Student: This site on a ricin B lectin domain-containing protein from Streptomycetaceae is built largely of loops, with nonpolar, polar and charged side chains intermixed. How does a nanobody cover such a surface without burying a charge or leaving a hydrogen-bonding group unpartnered?

The target sequence is: MKTAMRLTGTALASLALLAGTAGTGQAAGDNMTIRNANSGRCLSVPAASTGFAYLNQFHCGIYVDQVWKRVYAGDSGGKAWYKIVNVNSGLCLSVDAASQDDWALITQYPCGAPLYPDQYWRFEDYDARTGGDHIRNRNSNKCLAIADGSTAEAASAIQYSCGSWNDHYWKAVPQ

The starting nanobody is: DVQLVESGGGLVQPGGSLRLSCAASESIFSGNSMAWYRQGPGEQRELVAVILTDGDTFYADSVKGRFTISRDNAKNMVYLLMSNLRPEDTAVYYCNRDRGGPWGQGTQVTVSS

The predicted pose of the binder on its target:
Amino acid sequence: MKTAMRLTGTALASLALLAGTAGTGQAAGDNMTIRNANSGRCLSVPAASTGFAYLNQFHCGIYVDQVWKRVYAGDSGGKAWYKIVNVNSGLCLSVDAASQDDWALITQYPCGAPLYPDQYWRFEDYDARTGGDHIRNRNSNKCLAIADGSTAEAASAIQYSCGSWNDHYWKAVPQ
Amino acid sequence: DVQLVESGGGLVQPGGSLRLSCAASESIFSGNSMAWYRQGPGEQRELVAVILTDGDTFYADSVKGRFTISRDNAKNMVYLLMSNLRPEDTAVYYCNRDRGGPWGQGTQVTVSS
């Protein structure tokens, strides 16, 4: 069972810095939940772990482990790619053992700059029907998905060959 | 079965060049990103370079611009061309798939005057 924690804004000290932070473009205001178009659930880290963990979907709420940010990682194959960093743990969305396989489990794992292409992701292939995007892995060229297309709480996040199934589409919802 | 055979190491003076080779079994190589790692004396093994199946490459900052990883998919071979070698490049060099399993024996590179 996940421990719910309120996100406490650190912006209280930022009044004097409003002009100073406007041009940086770093991290500020980039927080998001990542919501599965099939289930409506959020990509989550069980028990709000700050260590290595296998990821799942869980009902969206005020849970610190459901908050992610995109961090530009570099260009590859002529496109920009991003790390997807868990705000609670500081760890990166990754594929277990850098697997190329369908059904490989999705994890959070220490971010490896610049050498972990399984931590490079892009939102692409917007689908107007679901309102979501594929989230593609640079290493495997596969999509973030949910095992068996399940709508259940705690269903495992996996990678799978990209298709038009609803669980392959995700919405980045600003927080 | 899992087999990785690294070769091409040796003793070289600073500023010199070496080309490492890796013969990998099809089960390790086919369809996988491949990588070179190194382990210096008393150090942890570190990732040096990665090459994806489509030929795109990634390098550690310490070797960028000096090392080139390449692959020959027809021969299940991976290479590391090392140029402008420095004493700090001294290590045993290993190849594997990205975050792979069993390791080969490695090949020793020693950069010394």

Tutor: We can compare each variant with its parent, the best design so far. Every structure and effect here is computed, and none is confirmed by experiment. Residues are numbered sequentially along each chain, not by an antibody scheme. Mutations are always in the binder.

Student: The starting design has no reliable pose, so its residues have no assignable contacts. Will Leu52Ile with Asp56Leu, both in CDR2, let it engage the target more strongly?

Tutor: No, less strongly, by prediction. The pose stays uncertain, and the two mutations cannot be judged separately.

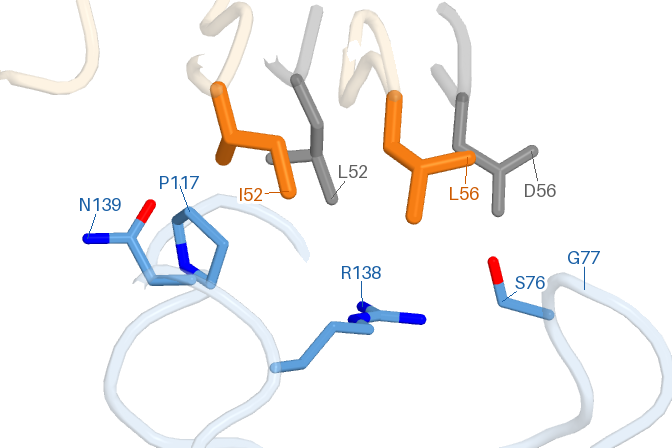
Leu52Ile and Asp56Leu near target Ser76, Pro117 and Arg138, with old side chains gray, new ones orange and target residues blue. In every panel, a dashed line is a polar contact in that particular model; the text follows the consensus of the predictions, so the two can differ.

Student: Does Arg99Trp, in CDR3, tend to improve or spoil binding?

Tutor: It is predicted to spoil it. An aromatic ring replaces a positive charge, but no dependable pose emerges to explain the loss.

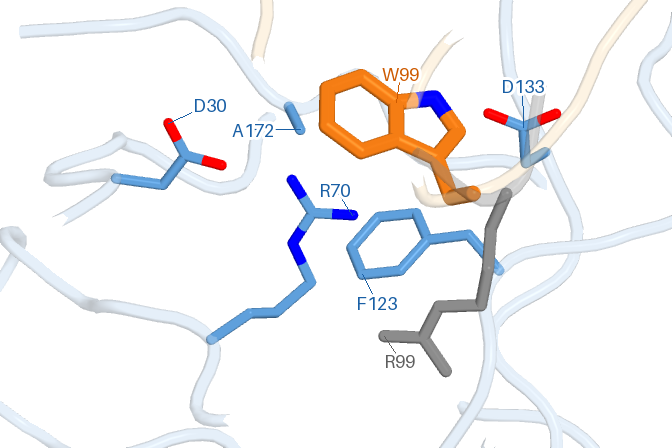
Arg99Trp near target Arg70, Phe123 and Asp133, with the parent overlaid on the variant's pose.

Student: Will the target be bound less tightly after Gly31Asn in CDR1 plus Asp56Asn?

Tutor: Yes, less tightly in the model. The pair restricts a flexible position and removes a charge, but the placement is too uncertain to blame either.

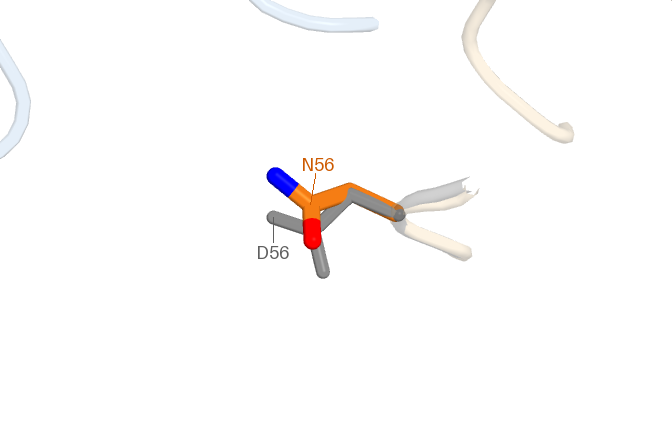
Asp56Asn, with the parent overlaid on the variant's pose and no target residue close enough to draw.

Student: Is it true that Leu52Val would leave binding unaffected?

Tutor: No, predicted binding drops. The shorter side chain brings no settled pose, so contacts offer no explanation.

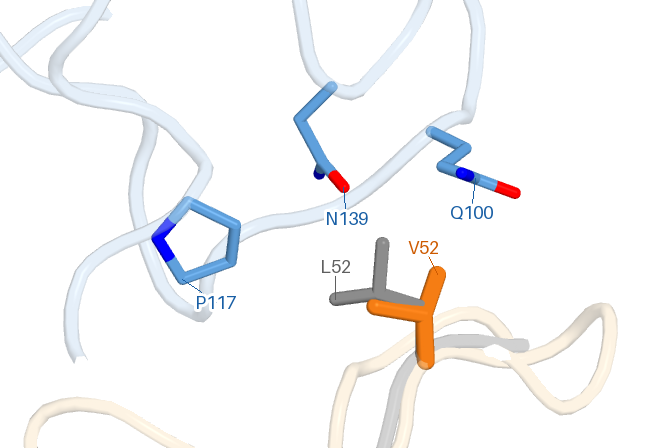
Leu52Val near target Gln100, Pro117 and Asn139, with the parent overlaid on the variant's pose.

Student: Compare Ser33Tyr, in CDR1, with the parent. Which binds more tightly?

Tutor: The parent is expected to. The much larger side chain still leaves the nanobody without a clear position.

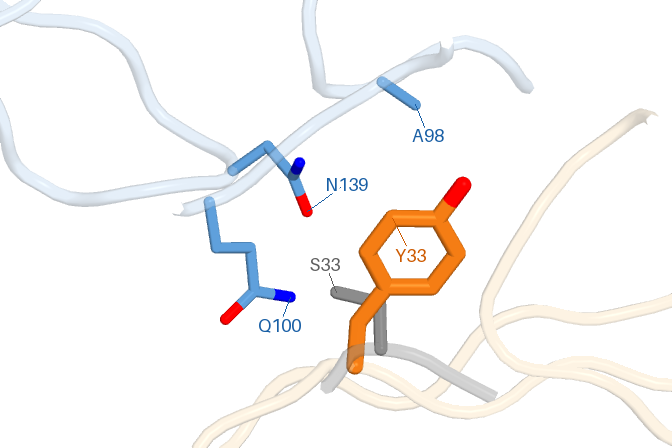
Ser33Tyr near target Ala98, Gln100 and Asn139.

Student: Is Val50Pro, in CDR2, likely to strengthen binding?

Tutor: Yes, the predicted gain is large, and this becomes the parent. A confident pose appears, with Pro50 against target Pro117. Proline has a compact nonpolar ring and restricts the backbone, so it may both fit this spot and shape CDR2.

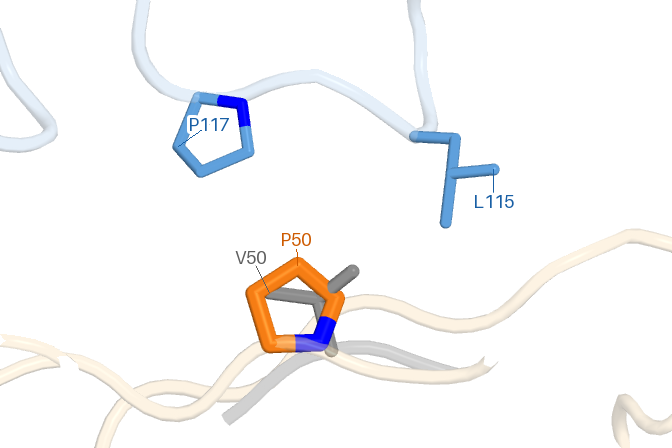
Val50Pro near target Leu115 and Pro117.

Student: Binder Arg99 now forms a backbone-to-backbone hydrogen bond with target Ala97. Will Arg99Trp let this parent engage more strongly?

Tutor: No, far less strongly by prediction, and the pose becomes unreliable. Tryptophan could make the same backbone bond, so that contact doesn't explain the drop.

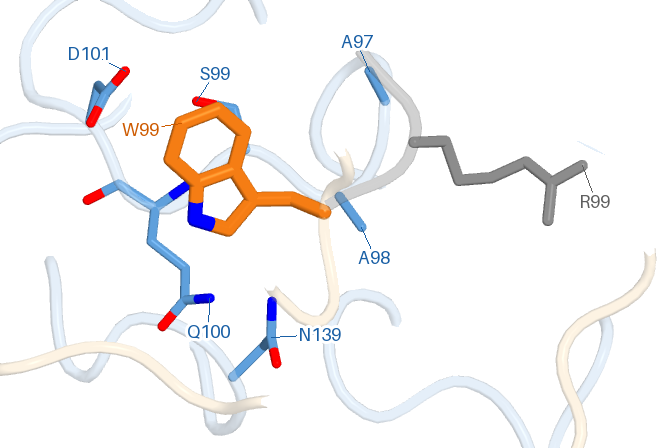
Arg99Trp near target Ala97, Ala98 and Gln100, with the variant overlaid on the parent's pose.

Student: Pro50 rests on target Pro117, and Arg99 bonds to target Ala97. Does Pro50Val with Arg99Ser improve or spoil binding?

Tutor: It spoils predicted binding badly, and no clear pose remains. Undoing the proline could be enough, so we learn little about serine.

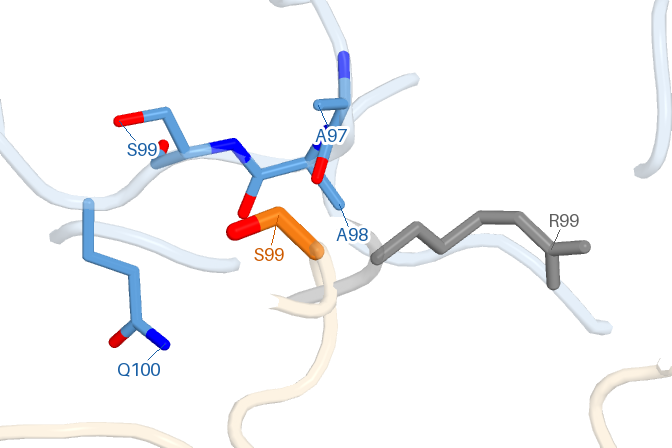
Arg99Ser near target Ala97 and Ala98, with the variant overlaid on the parent's pose.

Student: Binder Leu52 lies against target Pro117 and Arg138, while Gly100 in CDR3 grazes target Ala97. Will the target be bound less tightly after Leu52Ile and Gly100Asn?

Tutor: No, more tightly in the model, and both carry forward. Ile52 keeps the same partners, and Asn100 brushes target Ala97 and Ser99. Binder Asp98 also comes near target Asp101, a like-charge pairing that normally costs something. Better packing or a steadier CDR3 might outweigh it, but neither mutation can take sole credit.

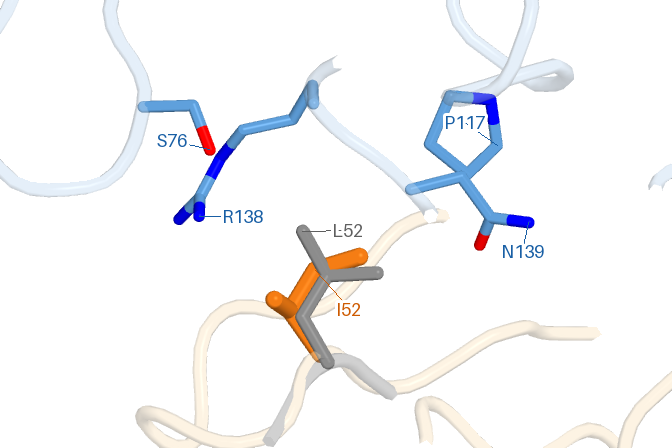
Leu52Ile near target Pro117, Arg138 and Asn139.

Student: Asp54 in CDR2 forms a salt bridge with target Arg138. Is it true that Asp54Glu would leave binding unaffected?

Tutor: No, computed binding falls sharply, and confidence in the pose goes with it. The charge is unchanged, so the extra methylene probably misplaces the carboxylate. A salt bridge needs geometry as well as charge.

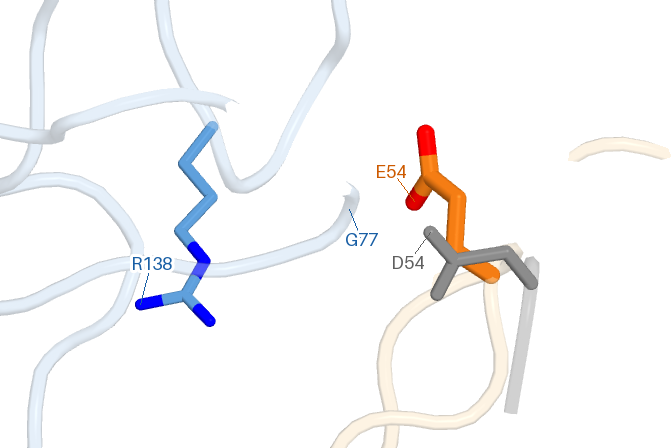
Asp54Glu near target Gly77 and Arg138.

Student: In this parent, Arg99 both bonds to target Ala97 and packs against it. Which binds more tightly, Arg99Asp or the parent?

Tutor: The parent, by a wide predicted margin. The variant has no trustworthy pose. Aspartate offers little nonpolar surface for packing, and it may add unwelcome negative charge where binder Asp98 already approaches target Asp101.

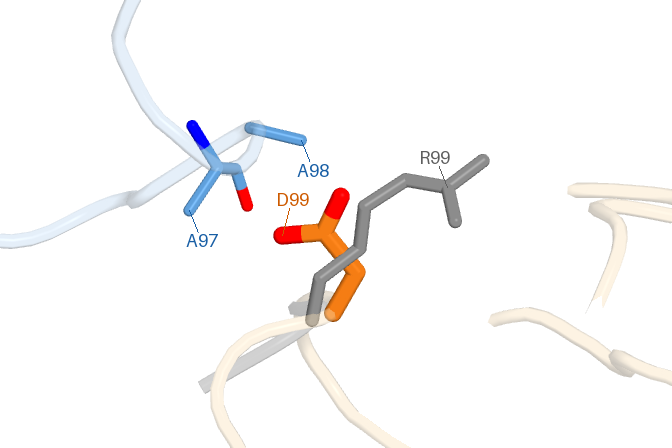
Arg99Asp near target Ala97 and Ala98, with the variant overlaid on the parent's pose.

Student: Binder Ser33 hydrogen-bonds through its backbone to target Gln100, and also bonds to the backbone of target Asn139. Phe58 in CDR2 lies on target Pro117 and Tyr120. Is Ser33Arg with Phe58Tyr likely to strengthen binding?

Tutor: No, it probably weakens it greatly, and the model no longer settles on a pose. Arginine may crowd a tight polar spot, or tyrosine may bury an unpartnered hydroxyl. This variant cannot tell us which.

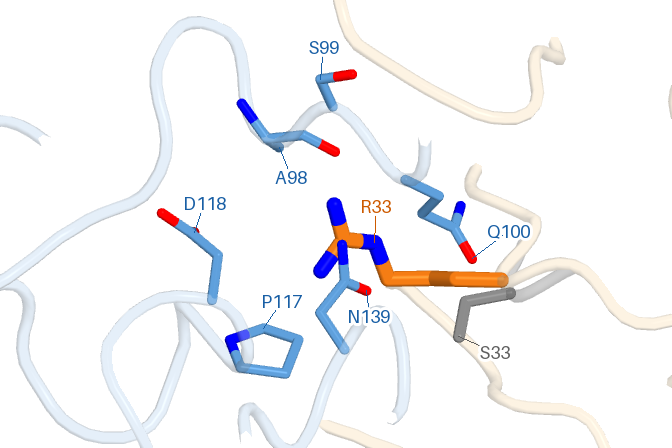
Ser33Arg near target Gln100, Pro117 and Asn139, with the variant overlaid on the parent's pose.

Student: Ile52 contacts target Pro117 and Arg138, and Asp98 sits near target Asp101. Will Ile52Asp with Asp98Val let the binder engage more strongly?

Tutor: No, predicted binding is far weaker, with no reliable pose. Putting a charge against the nonpolar ring of Pro117 could be costly even with an arginine nearby. Any benefit from removing the like-charge pair is hidden, and Asp98Val might itself do harm.

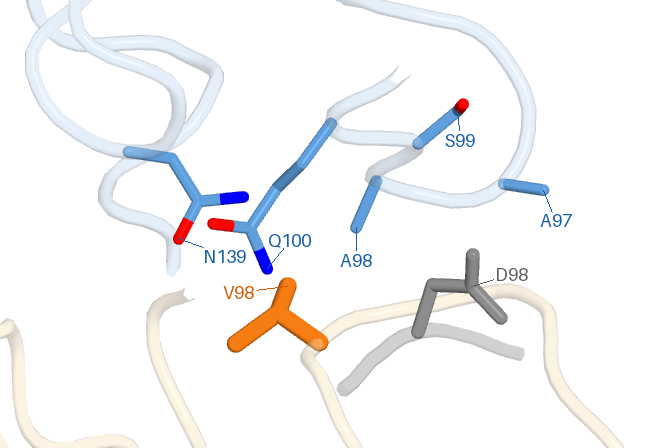
Asp98Val near target Ala98, Ser99 and Gln100, with the variant overlaid on the parent's pose.

Student: Pro50 now touches both target Leu115 and Pro117. Does Pro50Ile improve or spoil binding?

Tutor: It is expected to spoil it, though the pose survives. Ile50 keeps Pro117 but loses Leu115. Since valine also falls short of proline, ring shape or backbone restraint seems to matter beyond being nonpolar.

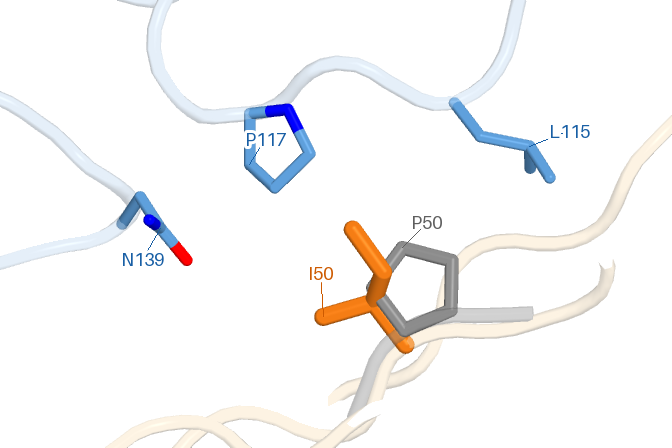
Pro50Ile near target Leu115, Pro117 and Asn139.

Student: Arg99 still has its backbone bond and packing with target Ala97. Will the target be bound less tightly after Arg99Trp in this parent?

Tutor: No, more tightly by prediction, and Trp99 is kept. It makes the same two contacts, so these don't explain the gain. This mutation loses in both earlier parents, and the present one differs from the last only by Ile52 and Asn100. Perhaps they position the loop so that it can accommodate the ring.

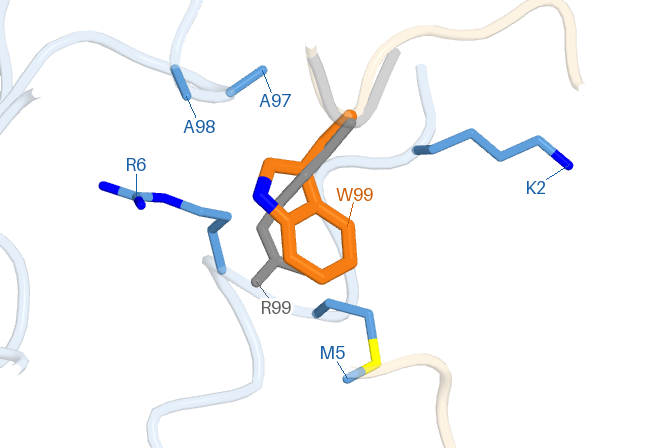
Arg99Trp near target Arg6, Ala97 and Ala98, with the parent overlaid on the variant's pose.

Student: Binder Asn100 makes only glancing contact with target Ala97 and Ser99. Is it true that Asn100Ser would leave binding unaffected?

Tutor: No, predicted binding drops steeply. Ser100 has no consistent target contact, the pose shifts, and framework Ala60 loses its packing on target Leu115. Asparagine may therefore support the shape of CDR3, a role its light contacts would not reveal.

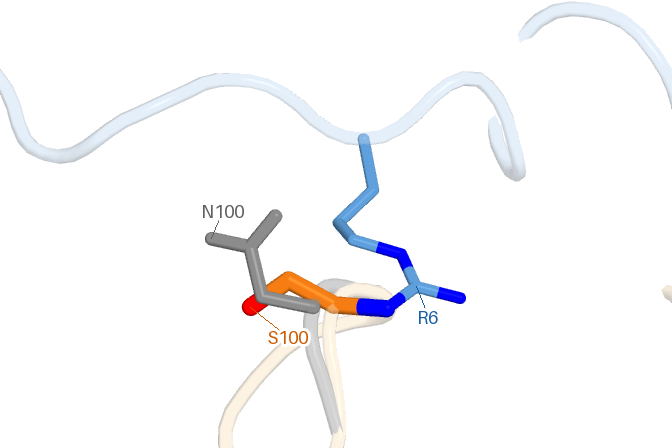
Asn100Ser near target Arg6, with the parent overlaid on the variant's pose.

Student: Ile52 still rests against target Pro117 and Arg138. Which binds more tightly, Ile52Met or the parent?

Tutor: Neither; they look equivalent in the model, so the parent stays. Met52 keeps both partners, although binder Ser33 loses one hydrogen bond to target Asn139. The position apparently accepts more than one nonpolar shape.

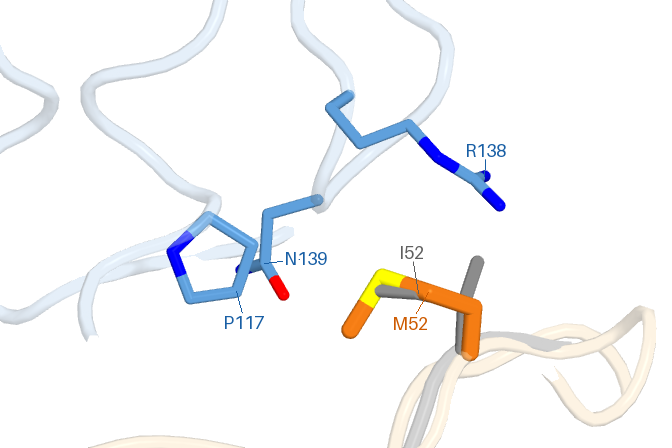
Ile52Met near target Pro117, Arg138 and Asn139.

Student: Which design comes out best overall?

Tutor: The one carrying Val50Pro, Leu52Ile, Arg99Trp and Gly100Asn. It has a confident interface and is predicted to bind far better than the start.

Its sequence is: DVQLVESGGGLVQPGGSLRLSCAASESIFSGNSMAWYRQGPGEQRELVAPIITDGDTFYADSVKGRFTISRDNAKNMVYLLMSNLRPEDTAVYYCNRDWNGPWGQGTQVTVSS

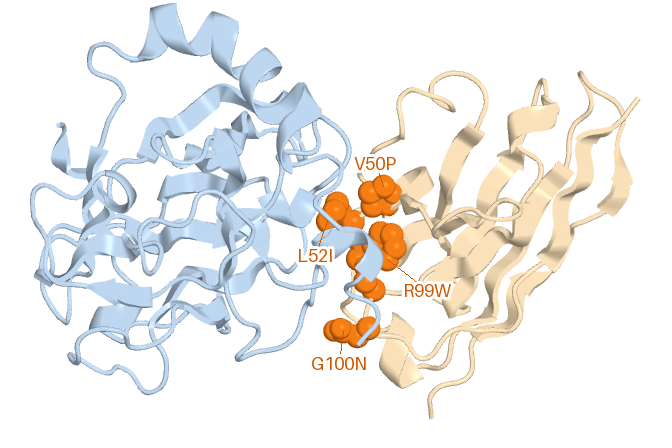
The final complex, with the target pale blue, the binder pale orange and side chains that differ from the start as orange spheres.

Student: So what does this target want from a binder?

Tutor: The predictions favor nonpolar cover for target Leu115, Tyr116, Pro117 and Tyr120. Proline at binder position 50 has the clearest support, with isoleucine or methionine at 52. Phe58 and framework Leu47 and Ala60 complete the patch, though none is tested alone.

Beside that patch, target Arg138 pairs with binder Asp54 and Asp56, and position 54 prefers aspartate to the longer glutamate. The small binder Ser33 bonds to target Gln100 and Asn139, while binder Arg97, never varied, bridges to target Asp101. In CDR3, the models favor asparagine at 100 and tryptophan at 99 against target Ala97, but the tryptophan helps only with Ile52 and Asn100 present.

They argue against replacing Pro50 with a branched side chain, lengthening Asp54, or putting aspartate at 99 or serine at 100. Bulk at 33 and charge at 52 also look risky, though that evidence comes from paired mutations or uncertain poses.